A binder for this site on Csa5, a type I-A CRISPR-associated protein from Thermoproteota, faces a mixed chemical problem. The helical surface presents leucines, alanines and tyrosines, which suit nonpolar partners, close to arginines and glutamates, whose charges are costly to bury without compensation.

Target sequence: MQSTGERGGAPRLYYISCILSYFAENRQYGVLDRVANALGPDQAIAALYDALRSYRSNCVKPPEEFNAMKPEEKRLCMACGKDPHELVSKAKYEVEELSKLLLDPARIEEALRLARVAALYALTYTGAGPRSKQGEG

Starting minibinder, 69 residues: MSEEEKRTVYFEWKGKKFRIKNKKSLAEFNSWAINELIKFREKGEKKSEEGLKLLDEILKALDEYERKQ

Folding the sequences together gives this model.
Amino acid sequence: MQSTGERGGAPRLYYISCILSYFAENRQYGVLDRVANALGPDQAIAALYDALRSYRSNCVKPPEEFNAMKPEEKRLCMACGKDPHELVSKAKYEVEELSKLLLDPARIEEALRLARVAALYALTYTGAGPRSKQGEG
Amino acid sequence: MSEEEKRTVYFEWKGKKFRIKNKKSLAEFNSWAINELIKFREKGEKKSEEGLKLLDEILKALDEYERKQ
Repeated sequence: MQSTGERGGAPRLYYISCILSYFAENRQYGVLDRVANALGPDQAIAALYDALRSYRSNCVKPPEEFNAMKPEEKRLCMACGKDPHELVSKAKYEVEELSKLLLDPARIEEALRLARVAALYALTYTGAGPRSKQGEG
Repeated sequence: MSEEEKRTVYFEWKGKKFRIKNKKSLAEFNSWAINELIKFREKGEKKSEEGLKLLDEILKALDEYERKQ
């Protein structure tokens, strides 16, 4: 299991963790709670897919709709400083790969642990990045 | 020492103590952990040295519990 991002690099489920941080920044902690306190790996993965779908609905929009969003909303959608389309694509891959662990009896509990770690990490390390403070601002 | 005792992980943080010995106590620990990290975040203290240490200690306890099962 990845214990910290500093010692082992980014967490294994980095992109979904970025998406979860979007919900933390919006104070929708229930999304993270459903992942971290899931009773089993199937429920954790379902919660991750629900979070992914909800983030996509909020942040991946046709250009005219995205440009009409308030600047703060656009900033929050740039979780980990990443483009929302990239986040959804890469996070979907992470969750799909996690789902494959359910097919291996020896790794089923690993899937649950990895999902929990992603949620806990999202509360602490990830989120919309502030803009640089190097200028007059 | 009983088999349950050998599988038990003890966790302590600022006076709060947990004996993580089964799925129920693990769920109670997880619930406390997420709420505690939320408290750090709400105080504007995410990524604080203390908040990062708490996260690290939580992750160590979860890893140890899995290894003992």

Every structure and binding outcome described here is computed, and none is measured.

The binder meets the target through its second and third helices and the loop between them. Its I34, L37, I38, L52, L55 and L59 cover a patch that includes target Y29, A36, V117, L120, L123 and T124. Each design is made from the best one so far, called the parent, and its edits are carried forward only if it improves on that parent.

The first design is K23Q/K46S/L55V. Binder K23, in helix 2, grazes target E109, loop residue K46 forms a salt bridge with target E25, and L55, in helix 3, rests on target L120, Y121 and T124. Versus the parent, this variant is predicted to be the weaker binder. Q23 hydrogen-bonds to E109, but S46 loses the salt bridge, V55 reaches only T124, and binder L52 comes away from T124. The shorter side chains probably give up more than the hydrogen bond returns.

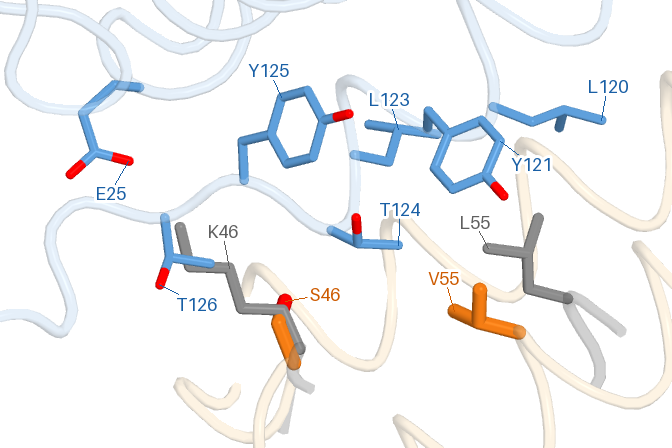
K46S/L55V, with old side chains in gray, new ones in orange, and target residues including E25, L120, Y121 and T124 in blue. Only one of the repeated predictions is pictured each time, with dashes for its possible hydrogen bonds; the text counts only contacts that most of the models share.

R41I/L55A shortens L55 and replaces R41 of helix 2, which lies against target A24, Y29 and L123, pairs with E25 and hydrogen-bonds to the L123 backbone. Modelled binding shows a large loss relative to the parent. No reliable pose emerges, so there are no new contacts to read. Isoleucine cannot make arginine's polar bonds and alanine lacks leucine's reach, so either edit may contribute.

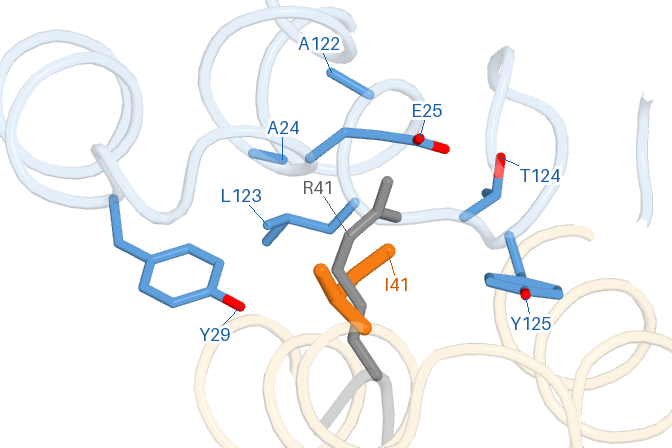
R41I beside target A24, E25, Y29 and L123.

R41Y/E66H changes the same arginine along with E66, the helix 3 salt-bridge partner of target R113. In this variant, the computed bond with the target is far weaker than in the parent. The binder's placement is uncertain, plausibly because charge pairs disappear at both ends of the interface.

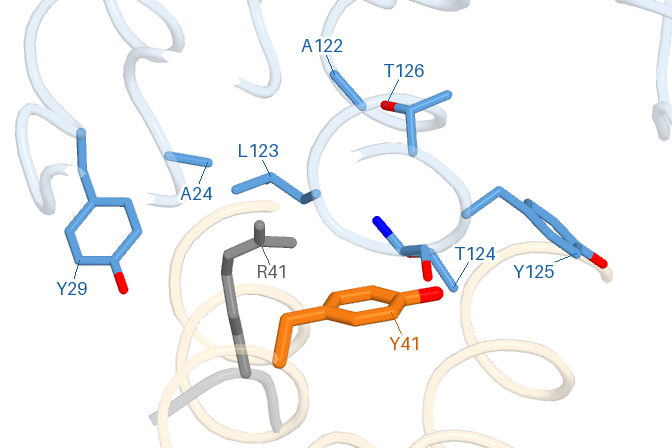
R41Y laid onto the parent's pose, near target A24, Y29 and L123.

S31Y/R41S enlarges a helix 2 serine that skims target N37 and shrinks the arginine facing target E25. Against the parent, it is expected to be a much weaker binder. The complex cannot be modelled with confidence. Serine is probably too short to do arginine's work, and the tyrosine's own effect is unknown.

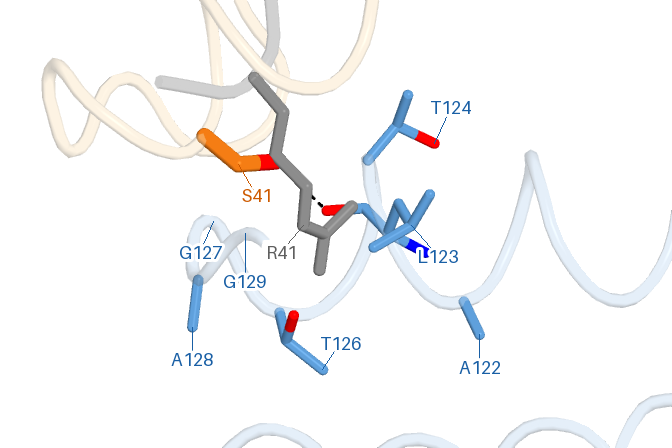
R41S with target A122, L123, T124 and T126.

R41A/E42R moves the arginine one place along helix 2, displacing a glutamate that pairs with target R27 and both touches and hydrogen-bonds to target Y29. The predicted result for binding is a loss relative to the parent. Both new residues contact Y29, and hydrogen bonds involving backbone link A41 to Y29 and R42 to R27. Binder N30 and I34 also gain contact with target R116 and L120, respectively. These additions apparently do not repay the lost salt bridges to E25 and R27.

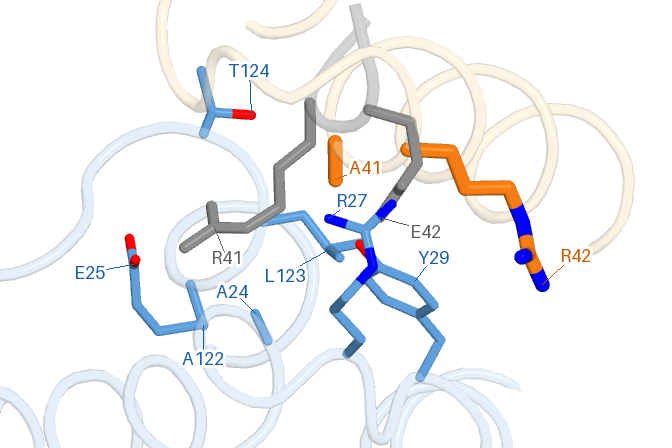
R41A/E42R facing target E25, R27 and Y29.

N30D/K47N/G51I spans helix 2, the loop and helix 3. Binder N30 only brushes target A36, N37 and R116, K47 leans on target Y125, and G51 has no lasting contact. Here the predicted bond with the target is stronger than in the parent, and this design becomes the new parent. D30 forms a salt bridge with R116, N47 hydrogen-bonds to target T126, and I51 settles against target T124. A complementary charge, a polar partner and added nonpolar surface could each help, though their shares cannot be separated.

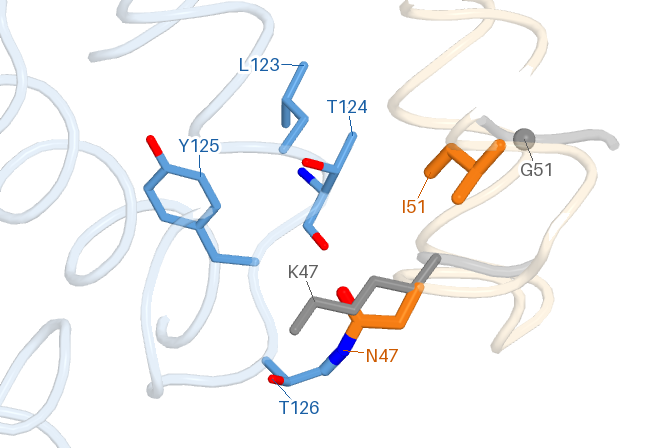
K47N/G51I next to target T124, Y125 and T126.

In I34M/N47L/E66D, the edited residues are helix 2's I34, which now touches target L32, D33, L120 and L123, and the partners of target T126 and R113. The variant is predicted to bind about as well as the parent, which stays. M34 adds target A36, D66 keeps the salt bridge, and L47 lets go of T126. Small gains and losses may cancel, or each edit may matter little.

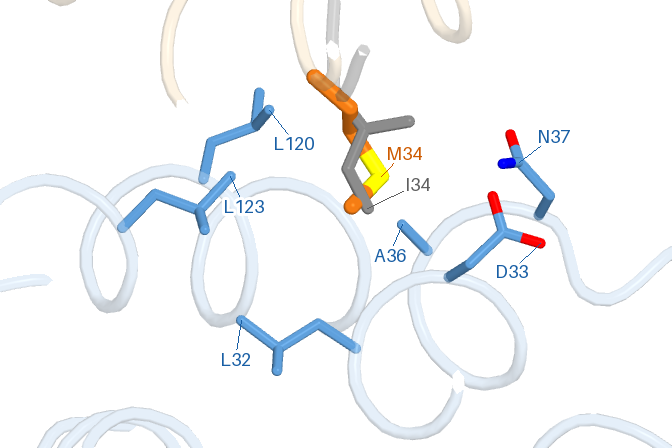
I34M among target L32, D33, A36, L120 and L123.

E42F/E66G replaces the glutamates that pair with target R27 and R113. Computed binding falls far below the parent's. No dependable pose is found. Neither replacement can balance an arginine's charge, and glycine may also loosen helix 3.

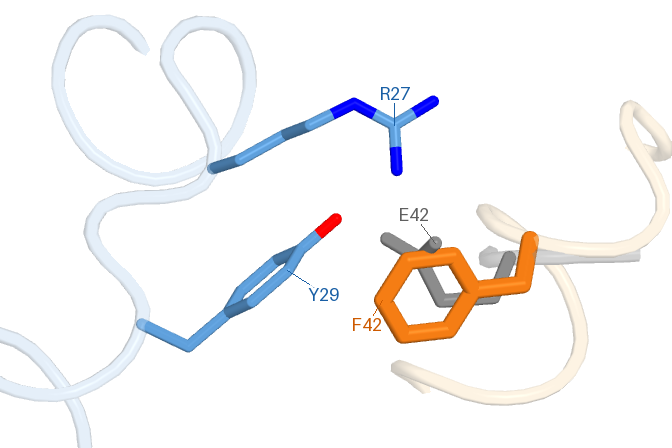
E42F beside target R27 and Y29.

L37E/K46I alters a helix 2 leucine lying on target L120 and L123, and the lysine paired with target E25. The modelled association is much weaker than the parent's. Its geometry is unresolved, but pressing a carboxylate against leucines is likely to be costly, and isoleucine cannot keep the salt bridge.

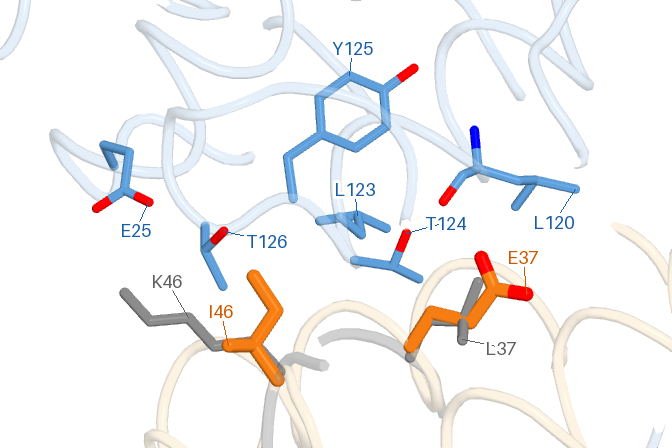
L37E/K46I laid onto the parent's pose, with target E25, L120 and L123.

L37E/R41Q/E42Y combines that leucine edit with changes to the residues that engage target E25, R27 and Y29. Versus the parent, this is predicted to be a far weaker binder. Again the binder has no trustworthy placement. It gains a charge opposite nonpolar surface and loses charges opposite charged surface, both plausible penalties.

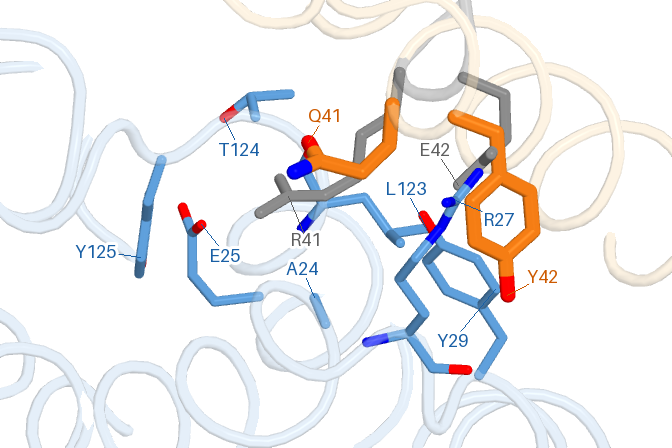
R41Q/E42Y overlaid on the parent's pose, near target E25, R27 and Y29.

D30I/R41L/L52K edits the partners of target R116 and E25, plus helix 3's L52, which rests on target T124 and R131. The outcome for predicted binding is a large loss. Without a credible pose the reason is conjecture: the nonpolar replacements cannot form salt bridges, and K52 may repel R131.

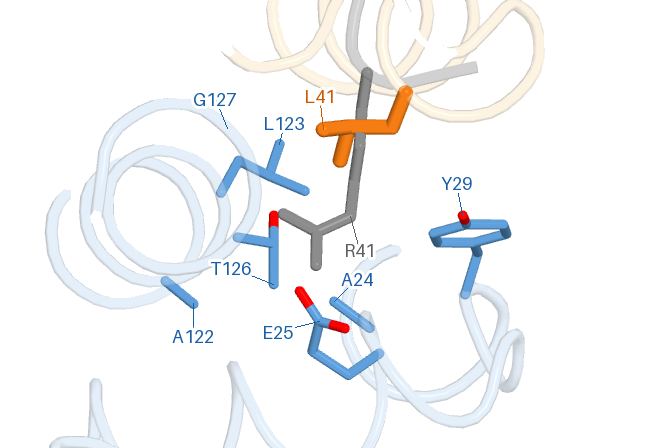
R41L with target A24, E25, Y29 and L123.

K23R/R41T/L55V changes K23, which in this parent pairs with target E109, along with R41 by target E25 and L55 on target L120, Y121 and T124. The bond with the target is expected to be far weaker than in the parent. The new contacts cannot be trusted. Since R23 preserves the charge, the shorter residues at 41 and 55 are the likelier causes.

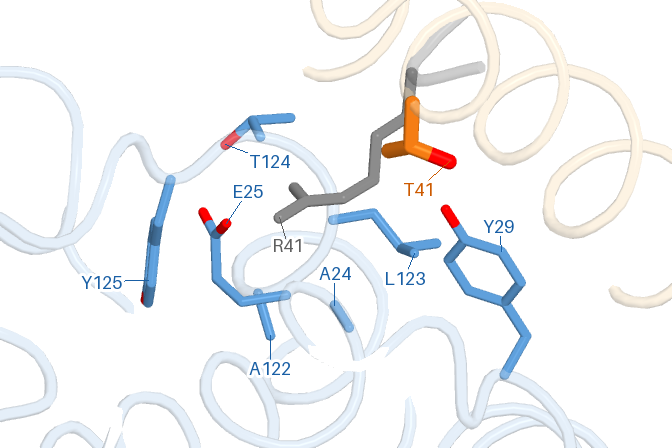
R41T placed on the parent's pose, beside target E25, Y29 and L123.

V9A/I38L/L55A involves V9 in the first strand, which makes no persistent target contact, I38 in helix 2, which sits against target Y29 and L123, and L55 again. Compared with the parent, the variant is computed to bind much more weakly. No clear pose results, although every charge is retained. Lost packing at 55, altered branching at 38 or a less stable fold could be responsible.

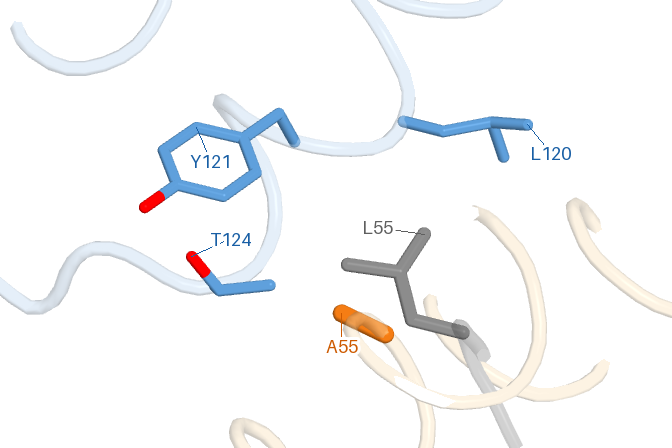
L55A opposite target L120, Y121 and T124.

I38Q/R41L/D56L replaces the isoleucine and arginine that share target Y29 and L123, and a helix 3 aspartate with no regular target partner. Modelled binding drops steeply from the parent's. The arrangement of the complex is doubtful. The edits put a polar group where packing was nonpolar, and a nonpolar one by target E25, probably mismatching both.

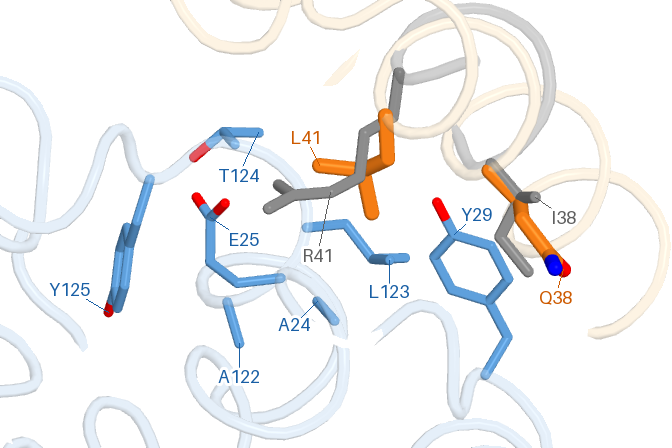
I38Q/R41L laid onto the parent's pose, near target E25, Y29 and L123.

L52I/D63I stays within helix 3, where L52 touches target T124 and R131 and D63 only just reaches target R113. The predicted hold on the target is weaker than the parent's. Neither isoleucine keeps a steady contact. Branching nearer the backbone may stop I52 from reaching where leucine does, and removing D63 may cost some attraction to R113.

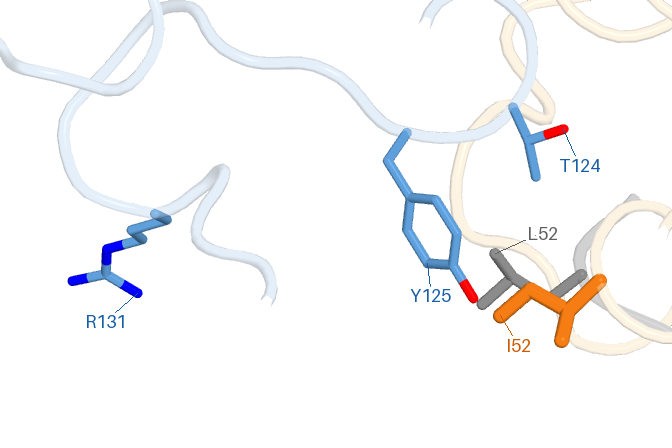
L52I with target T124, Y125 and R131.

K23R/R41H edits the lysine paired with target E109 and the arginine that touches target A24, Y29 and L123, pairs with E25 and bonds to the L123 and Y125 backbone. Versus the parent, this variant is predicted to be the stronger binder, and it becomes the parent. R23 keeps the salt bridge. H41 nestles among A24, E25, Y29 and L123, hydrogen-bonding to E25 and Y29. Binder K46 gains contact with target T124, while binder E42 loses its polar bonds to target R27 and Y29. Histidine's compact polar ring may combine fit and hydrogen bonding as the earlier replacements could not, though R23 may share the credit.

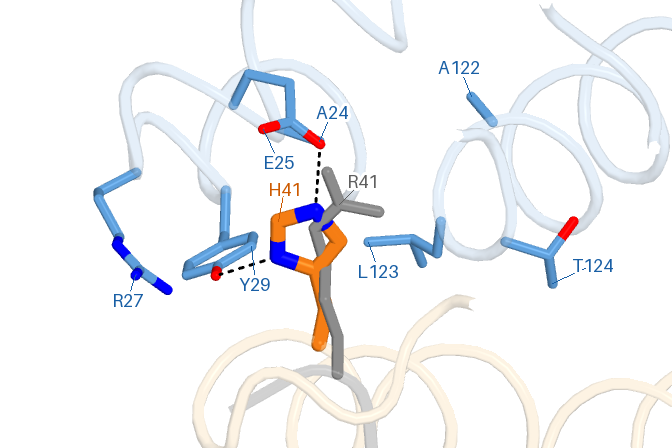
R41H among target A24, E25, Y29 and L123.

S48A/L52F changes a loop serine with no stable target contact and the leucine resting on target T124. The computed result is a loss of binding relative to the parent. F52 touches target T124 and R131, but binder K46 and N47 no longer lie against target T124 and T126, respectively. The larger ring or the missing hydroxyl may shift the loop.

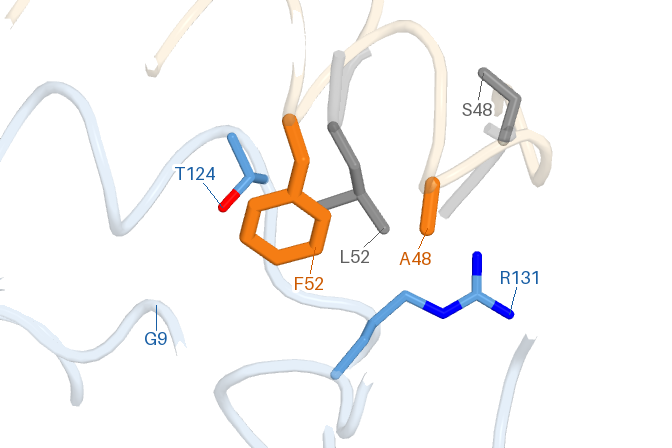
S48A/L52F near target G9, T124 and R131.

The best design overall carries K23R/N30D/R41H/K47N/G51I. It is predicted to bind far better than the starting design, with a confidently modelled interface.

Its sequence: MSEEEKRTVYFEWKGKKFRIKNRKSLAEFDSWAINELIKFHEKGEKNSEEILKLLDEILKALDEYERKQ

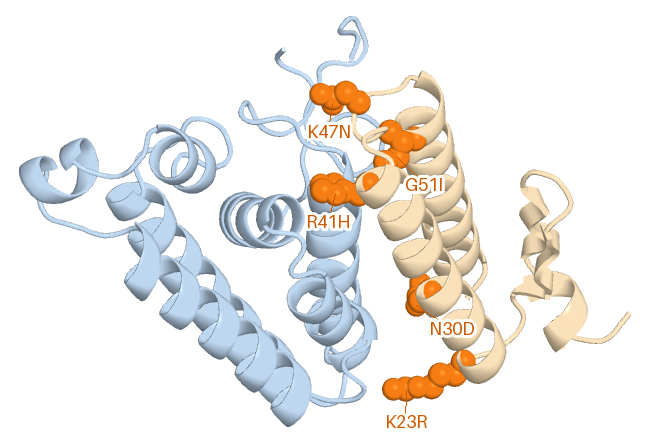
The whole final complex, with the target pale blue, the binder pale orange and side chains that differ from the start as orange spheres.

The predictions favor a nonpolar center in which binder I34, L37 and I38 cover target Y29, A36, L120 and L123, while binder I51, L52, L55 and L59 cover target V117, L120, Y121 and T124. Methionine appears tolerated at 34, and leucine fares best among the residues tried at 52 and 55. Binder position 41 seems to need a side chain that both packs and bonds to target E25, as histidine and arginine do. Around this center, the favored design matches charges, setting binder R23, D30, K46 and E66 against target E109, R116, E25 and R113, respectively.

Because the edits come in groups, the cautions are inferences. The predictions argue against a negative charge at binder position 37, shorter side chains at 55, aliphatic residues, serine, threonine, glutamine or tyrosine at 41, and stripping several salt bridges from the rim at once.